Reshaping a nanobody against a MoaD/ThiS family protein

The nanobody covered a patch of helices and loops on a MoaD/ThiS family protein from Actinomycetota. Helical glutamates lay beside a hydrophobic surface of leucine, valine, phenylalanine and methionine, bordered by a lysine and an arginine. All structures and outcomes described here were computed, and remain likely but untested predictions.

Target sequence: MARVSVKLPVGMTTADGRREVECDAATVGEALEQAVVVEPRLKPRIFRDDGRMWAGVFLNGRNINAREGLATVLEDGDTMKVVPPISGG

Starting nanobody: QVQLQESGGGLVQAGDSLRLSCTTSGSFFFYLTMGWFRQAPGEEREFGASIDSKGATYYADSVKGRFTISRDNAKNTVYLQMNSLKAEDTAVYYCAAGYPPSTRPESEYKYWGQGTQVTVSS

In silico complex, binder last:
Amino acid sequence: MARVSVKLPVGMTTADGRREVECDAATVGEALEQAVVVEPRLKPRIFRDDGRMWAGVFLNGRNINAREGLATVLEDGDTMKVVPPISGG
Amino acid sequence: QVQLQESGGGLVQAGDSLRLSCTTSGSFFFYLTMGWFRQAPGEEREFGASIDSKGATYYADSVKGRFTISRDNAKNTVYLQMNSLKAEDTAVYYCAAGYPPSTRPESEYKYWGQGTQVTVSS
């Protein structure tokens, strides 16, 4: 378990006005699941209707696709960022 | 969050086949590694089989060649086809899910079902 922050997409804040969600998670995937529970509007920003991910997910500035994707292991103080696709849809 | 529901357990005779199903709630199924573990009375829970998000499969030596794990991403369901069942396969079978770096250690699976009993009589 690591304590990490998940930065919300530009223009999105939580109900209490925060621009990020704090999570205790072992992997990127677990952190995103917690973030989606806290902010359900993240789900369509991350996933297409067929369940495939269309958002970029970055861990400390690097795309998780360069590592183990959603299985990427987290460390305390890690910062994640969700970058949805440009609108069109 | 992610919830797992096993079905398909029961009482069968040695040599029979049985198929277990595990349905997953939630939007992350496509990216989860899914596994089946089992626990016989008085024993530790042990790894049986797993299938990762890319479809690669892994089996314990004790079930390899007899059990087949598969997934249907459209139905958010994972299956365990168990053929040539033996009395030693008697156990509670648990569906598990997670984002593990490895596919075998149970400590890497975060989500667990309640289990389904499989009993194989001689």

Numbering ran sequentially along each chain, without an antibody scheme, and residues belong to the nanobody unless assigned to the target. At the start, the CDR1 loop laid Phe28 and Tyr31 on the hydrophobic surface, while Tyr99, Lys110 and Tyr111 of CDR3 faced the glutamates. Each mutant was compared with the parent sequence, the best design up to that point, and its mutations were kept only if it ranked better.

The first mutant, with arginine in place of Ser27 and asparagine in place of Tyr31, both in CDR1, ranked worse. Ser27 had rested against target Lys43, where arginine may have met repulsion. Tyr31 had packed against target Phe47, Arg52, Met53 and Leu70 and hydrogen-bonded to the Met53 backbone, a span probably too wide for asparagine. The mutant could not be placed reliably, so its own contacts were unknown.

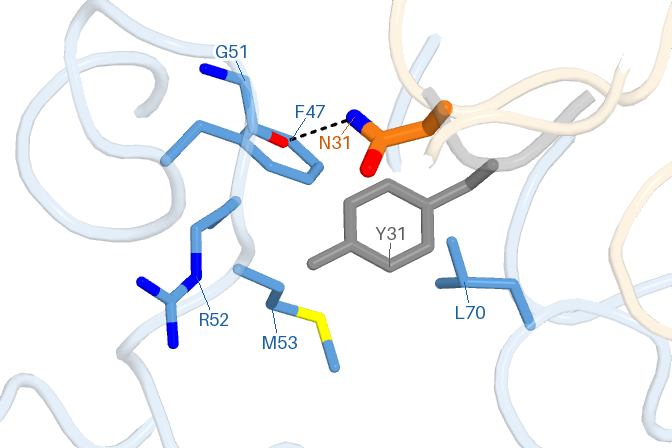
Asparagine in place of Tyr31 near target Phe47, Met53 and Leu70, with the old side chain gray, the new one orange and target residues blue. Throughout, dashed lines are the polar contacts of just the one model drawn; the text counts only contacts that most of the models share.

Tyrosine in place of Phe28, with leucine in place of Phe30, was predicted to weaken binding. Phe28 had nestled among target Leu32, Glu33, Val36 and Phe47, and Phe30 had leaned on target Arg52. The new arrangement was uncertain, but burying a hydroxyl in the largely nonpolar surroundings of position 28 may have been costly.

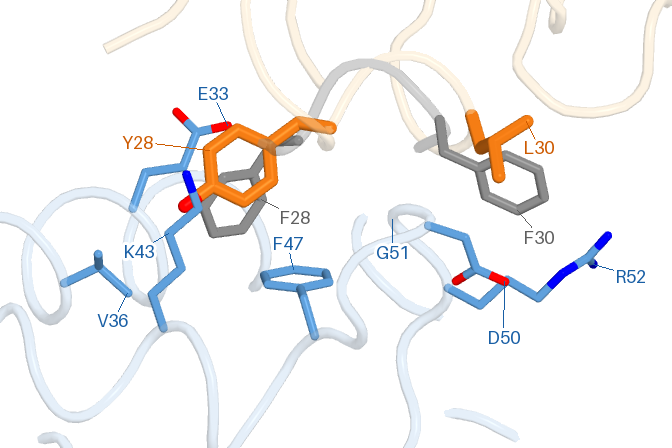
Tyrosine in place of Phe28 and leucine in place of Phe30, with target Val36, Phe47 and Arg52.

Leucine in place of Phe30, with tryptophan in place of Tyr99, was expected to enhance affinity, and this mutant became the parent sequence. Leu30 touched target Gly51 instead of Arg52. Trp99 kept the tyrosine's contacts with target Gly29, Glu30 and Leu70 but lost those with Thr27, Ala71 and Glu33, including the Glu33 hydrogen bond. Framework Val2 now packed against that glutamate and bonded to it through its backbone. The broad indole may have suited the flat surface at target Gly29, although neither mutation was tested alone.

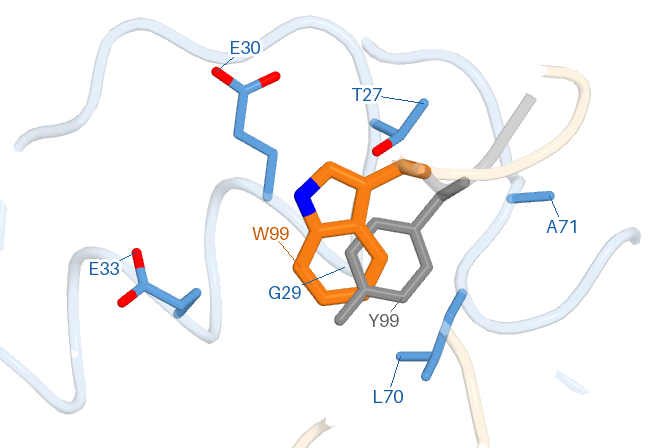
Tryptophan in place of Tyr99, with target Gly29, Glu30, Glu33 and Leu70.

With leucine in place of Tyr31 and arginine in place of Lys110, predicted binding was greatly reduced. No dependable binding mode emerged. Arginine preserved the positive charge beside target Glu30, so the likelier cause was leucine, which lacked both the ring that had met target Phe47 and the hydroxyl for bonding to target Met53.

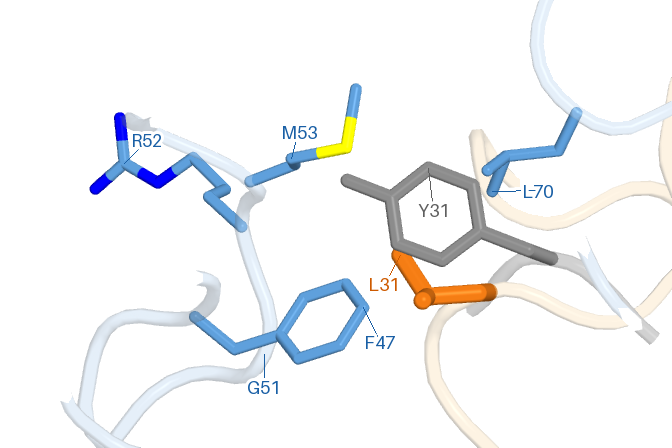
Leucine in place of Tyr31, with target Phe47, Met53 and Leu70.

A mutant carrying threonine in place of Ser27 and arginine in place of Tyr31 ranked far worse. Its position on the target was unresolved. Threonine added a branch where serine had fitted against target Lys43 and Phe47, and arginine may have been poorly accommodated by the nonpolar side chains that had surrounded Tyr31.

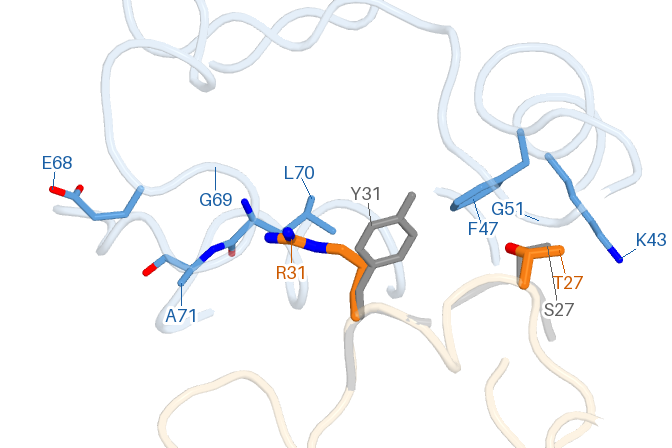
Threonine in place of Ser27 and arginine in place of Tyr31, overlaid on the parent structure, with target Lys43, Phe47 and Leu70.

Phenylalanine in place of Tyr31, with glutamate in place of Tyr111, was computed to be strongly unfavorable. Phenylalanine kept the ring but had no hydroxyl to offer the backbone of target Met53. Tyr111 had lain against target Glu33, which would tend to repel another glutamate. Either change could have mattered, and the modelled complex was too uncertain to distinguish them.

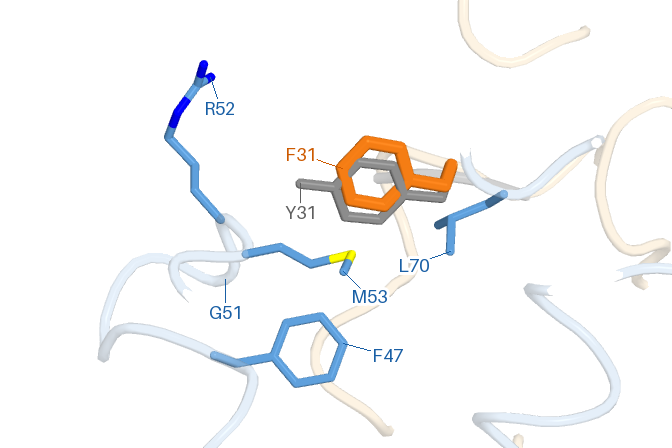
Phenylalanine in place of Tyr31, overlaid on the parent structure, with target Phe47 and Met53.

The reverse pairing, glutamate in place of Tyr31 and phenylalanine in place of Tyr111, was predicted to bind much more weakly. Its contacts could not be established. A ring remained available for target Glu33, but a carboxylate among target Phe47, Met53 and Leu70 would probably have lost water with little compensation.

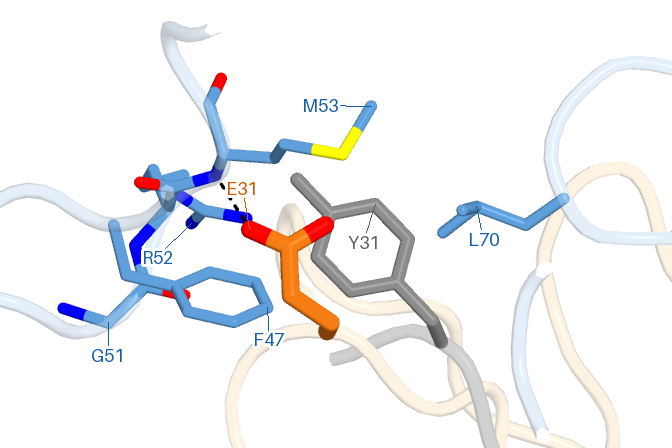
Glutamate in place of Tyr31, with target Phe47, Met53 and Leu70.

Histidine in place of Ser27 and tryptophan in place of Leu30 were expected to reduce affinity sharply. Both enlarged CDR1 side chains, one beside target Lys43 and Phe47 and the other against target Gly51. Crowding was a plausible explanation, though no trustworthy structure was available to show it.

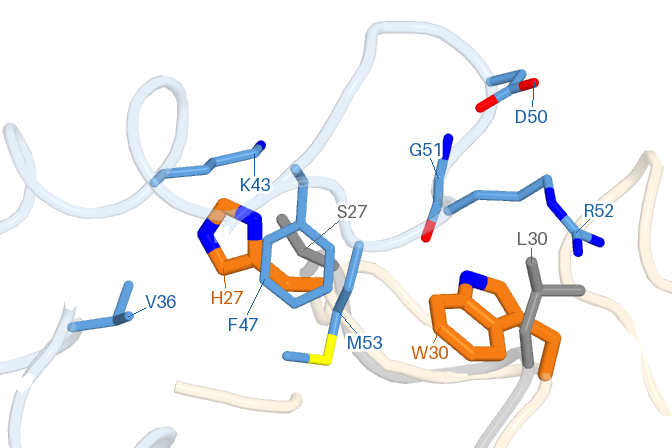
Histidine in place of Ser27 and tryptophan in place of Leu30, overlaid on the parent structure, with target Lys43, Phe47 and Gly51.

Leucine in place of Phe28, combined with tyrosine in place of Leu30, ranked worse. The binding geometry was left in doubt. Leucine was still hydrophobic but may have filled the space between target Leu32, Val36 and Phe47 less completely, and a ring near target Gly51 evidently did not compensate.

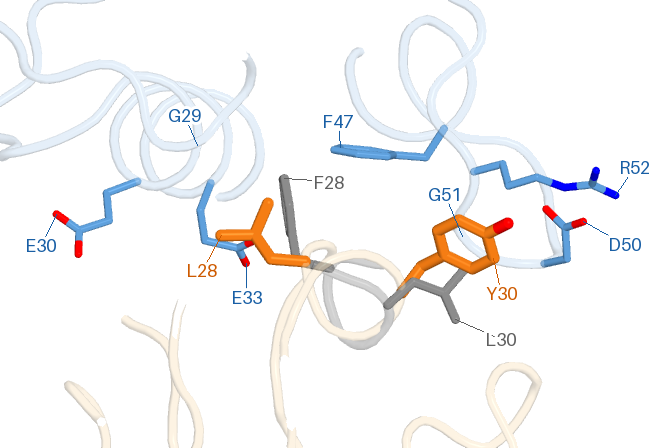
Leucine in place of Phe28 and tyrosine in place of Leu30, with target Glu33, Phe47 and Gly51.

With serine in place of both Glu108 and Lys110 in CDR3, predicted binding was improved, and both mutations entered the parent sequence. Position 108 had no persistent target contact before or after. Lys110 had only packed against target Glu30 in the parent, without the salt bridge of the starting design, whereas Ser110 formed a hydrogen bond to it. A short hydroxyl side chain may have engaged the carboxylate at less cost in flexibility, but the two mutations were not separated.

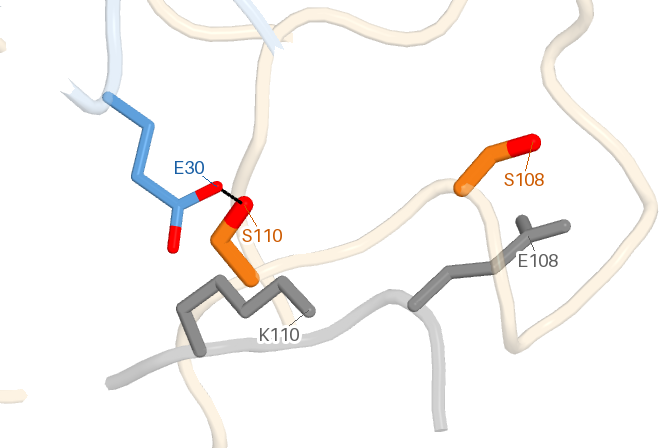
Serine in place of Glu108 and Lys110, with target Glu30.

Valine in place of Ser27 and arginine in place of Tyr111 were computed to be highly unfavorable. The mutant had no well-defined placement. Tyr111 had both packed against and hydrogen-bonded to target Glu33, and an opposite charge may have been a poor substitute for that fit. Valine also brought a nonpolar branch toward target Lys43.

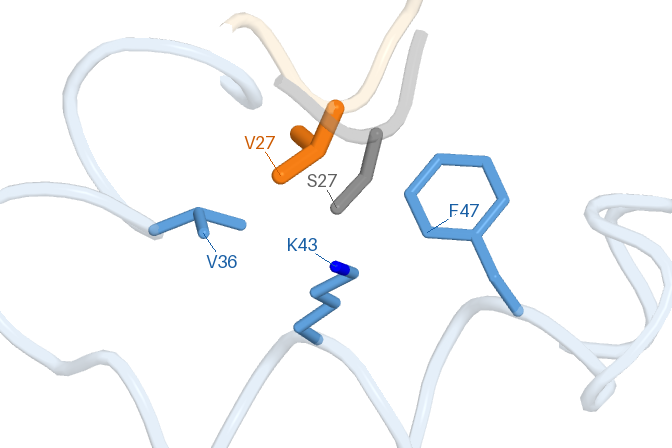
Valine in place of Ser27, with target Val36, Lys43 and Phe47.

The mutant with asparagine in place of Phe28 and lysine in place of Leu30 was predicted to bind far more weakly. Although its contacts were undetermined, asparagine probably left the hydrophobic surface around target Leu32 and Val36 poorly covered. Leu30 by then touched target Arg52 as well as Gly51, so lysine risked repulsion.

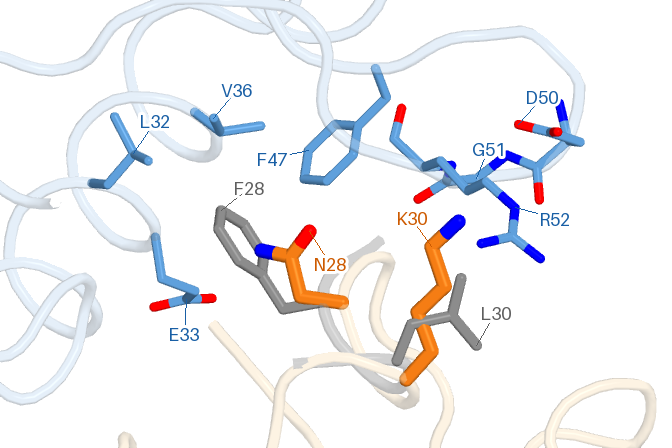
Asparagine in place of Phe28 and lysine in place of Leu30, overlaid on the parent structure, with target Leu32, Val36, Phe47 and Arg52.

Aspartate in place of Ser27, with proline in place of Tyr31, ranked far worse. Aspartate might have paired with target Lys43, but no convincing complex appeared. Proline could not reproduce the tyrosine's reach to target Met53 and Leu70, and may also have distorted CDR1.

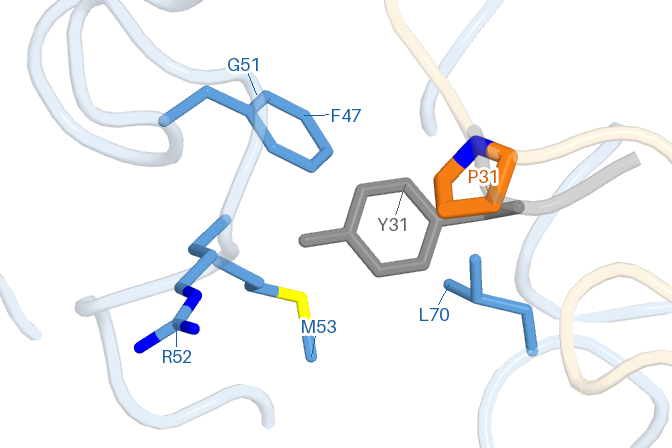
Proline in place of Tyr31, with target Phe47, Met53 and Leu70.

Serine in place of Leu30 and isoleucine in place of Ser110 greatly reduced predicted binding. The new interface was unclear. Serine offered less surface to target Gly51 and Arg52, while isoleucine had no side-chain donor to maintain the hydrogen bond with target Glu30.

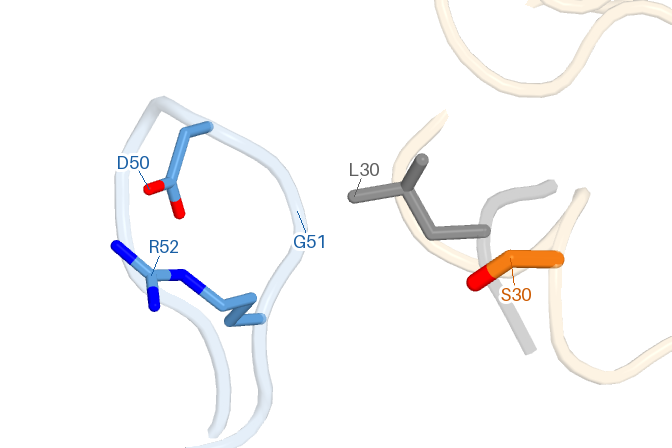
Serine in place of Leu30, with target Asp50, Gly51 and Arg52.

Asparagine in place of Leu30, with lysine in place of Tyr31, was expected to reduce affinity substantially. Both original residues had packed against target Arg52. Without a reliable model, the likely explanation was lost nonpolar packing, compounded by a positive charge near that arginine.

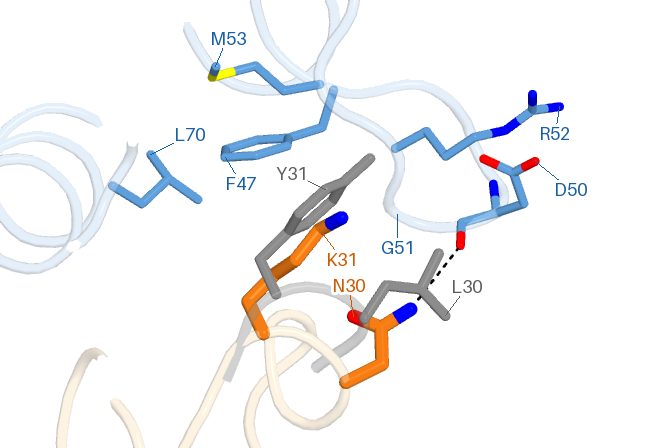
Asparagine in place of Leu30 and lysine in place of Tyr31, with target Phe47, Gly51, Arg52 and Met53.

Isoleucine in place of Phe28 and asparagine in place of Tyr111 gave a mutant predicted to bind much more weakly. How it sat on the target remained uncertain. Branched isoleucine may have fitted less well than a flat ring among target Leu32, Val36 and Phe47, and asparagine was perhaps too short to preserve the tyrosine's packing and hydrogen bond with target Glu33.

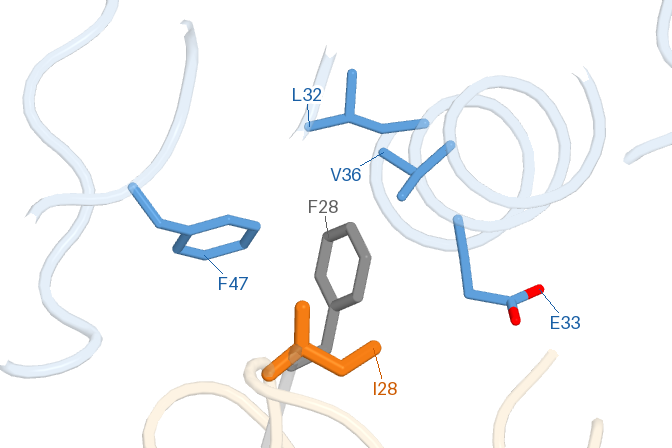
Isoleucine in place of Phe28, overlaid on the parent structure, with target Leu32, Glu33, Val36 and Phe47.

Asparagine in place of Tyr58 in CDR2, with isoleucine in place of Pro100 in CDR3, ranked far better and became the parent sequence. Neither residue at position 58 made lasting contact with the target, and Ile100, like the proline, only grazed target Ala71. These contacts did not explain the gain. Removing proline might have let CDR3 settle differently, but this was conjecture.

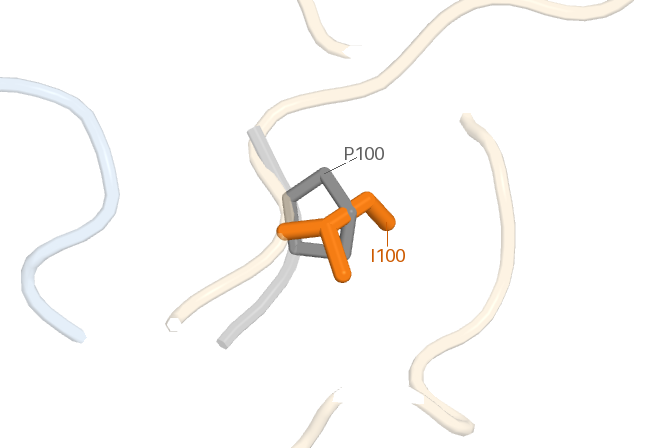
Isoleucine in place of Pro100, with no target residue near enough to be drawn.

Alanine in place of Leu30, together with proline in place of Tyr111, was computed to be very unfavorable. The model gave no clear picture of the new contacts. Alanine probably surrendered much of the leucine's packing against target Gly51 and Arg52. Proline offered target Glu33 neither an aromatic face nor a hydroxyl, and may have strained the end of CDR3.

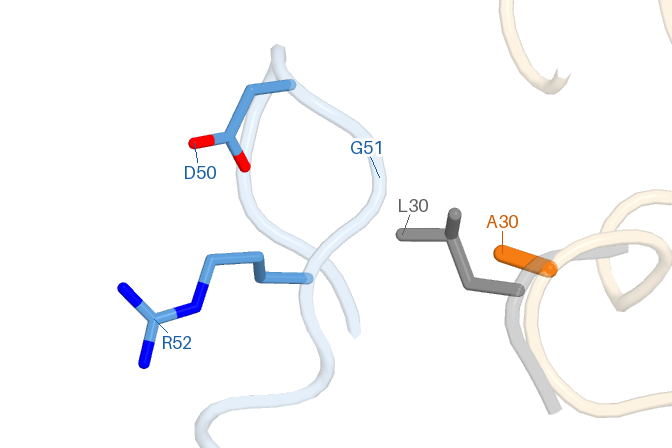
Alanine in place of Leu30, with target Asp50, Gly51 and Arg52.

The best design overall carried leucine in place of Phe30, asparagine in place of Tyr58, tryptophan in place of Tyr99, isoleucine in place of Pro100, and serine in place of both Glu108 and Lys110. It ranked far better than the starting nanobody, and its interface was predicted with confidence. In this complex Ser27 hydrogen-bonded to target Lys43 and Thr103 of CDR3 to target Glu68, while the bond from Ser110 to target Glu30 was no longer evident.

Final nanobody: QVQLQESGGGLVQAGDSLRLSCTTSGSFFLYLTMGWFRQAPGEEREFGASIDSKGATNYADSVKGRFTISRDNAKNTVYLQMNSLKAEDTAVYYCAAGWIPSTRPESSYSYWGQGTQVTVSS

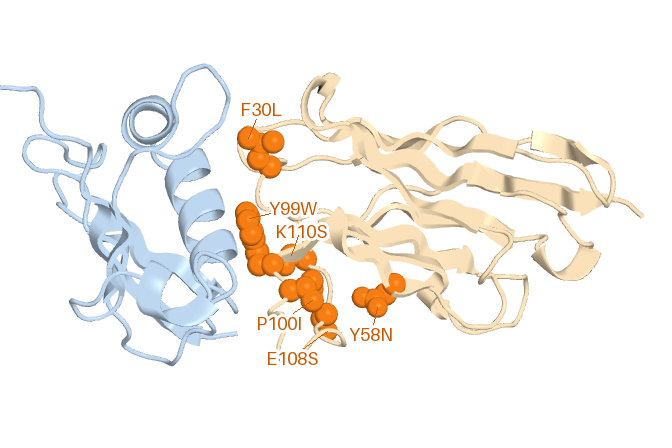
The whole final complex, with the target pale blue, the nanobody pale orange and the side chains that differ from the start as orange spheres.

Against this target, the predictions favored an interface built on four aromatic residues. Phe28 covered target Leu32, Val36 and Phe47, and Tyr31 combined packing against target Phe47 and Leu70 with a hydrogen bond to the Met53 backbone. Trp99 lay across target Gly29, Glu30 and Leu70, and Tyr111 held target Glu33 together with the backbone of Val2. Around these, the favored designs had a small serine at position 27, a medium-sized nonpolar leucine at 30 and a short polar serine at 110, along with Asn58, Ile100 and Ser108, whose roles the contacts left unexplained. Because mutations always came in pairs, each individual preference was an inference. With that caution, the predictions argued against replacing Phe28, Tyr31 or Tyr111, even with similar residues, against enlarging Ser27, and against exchanging Leu30 for a small, polar, charged or bulky aromatic side chain.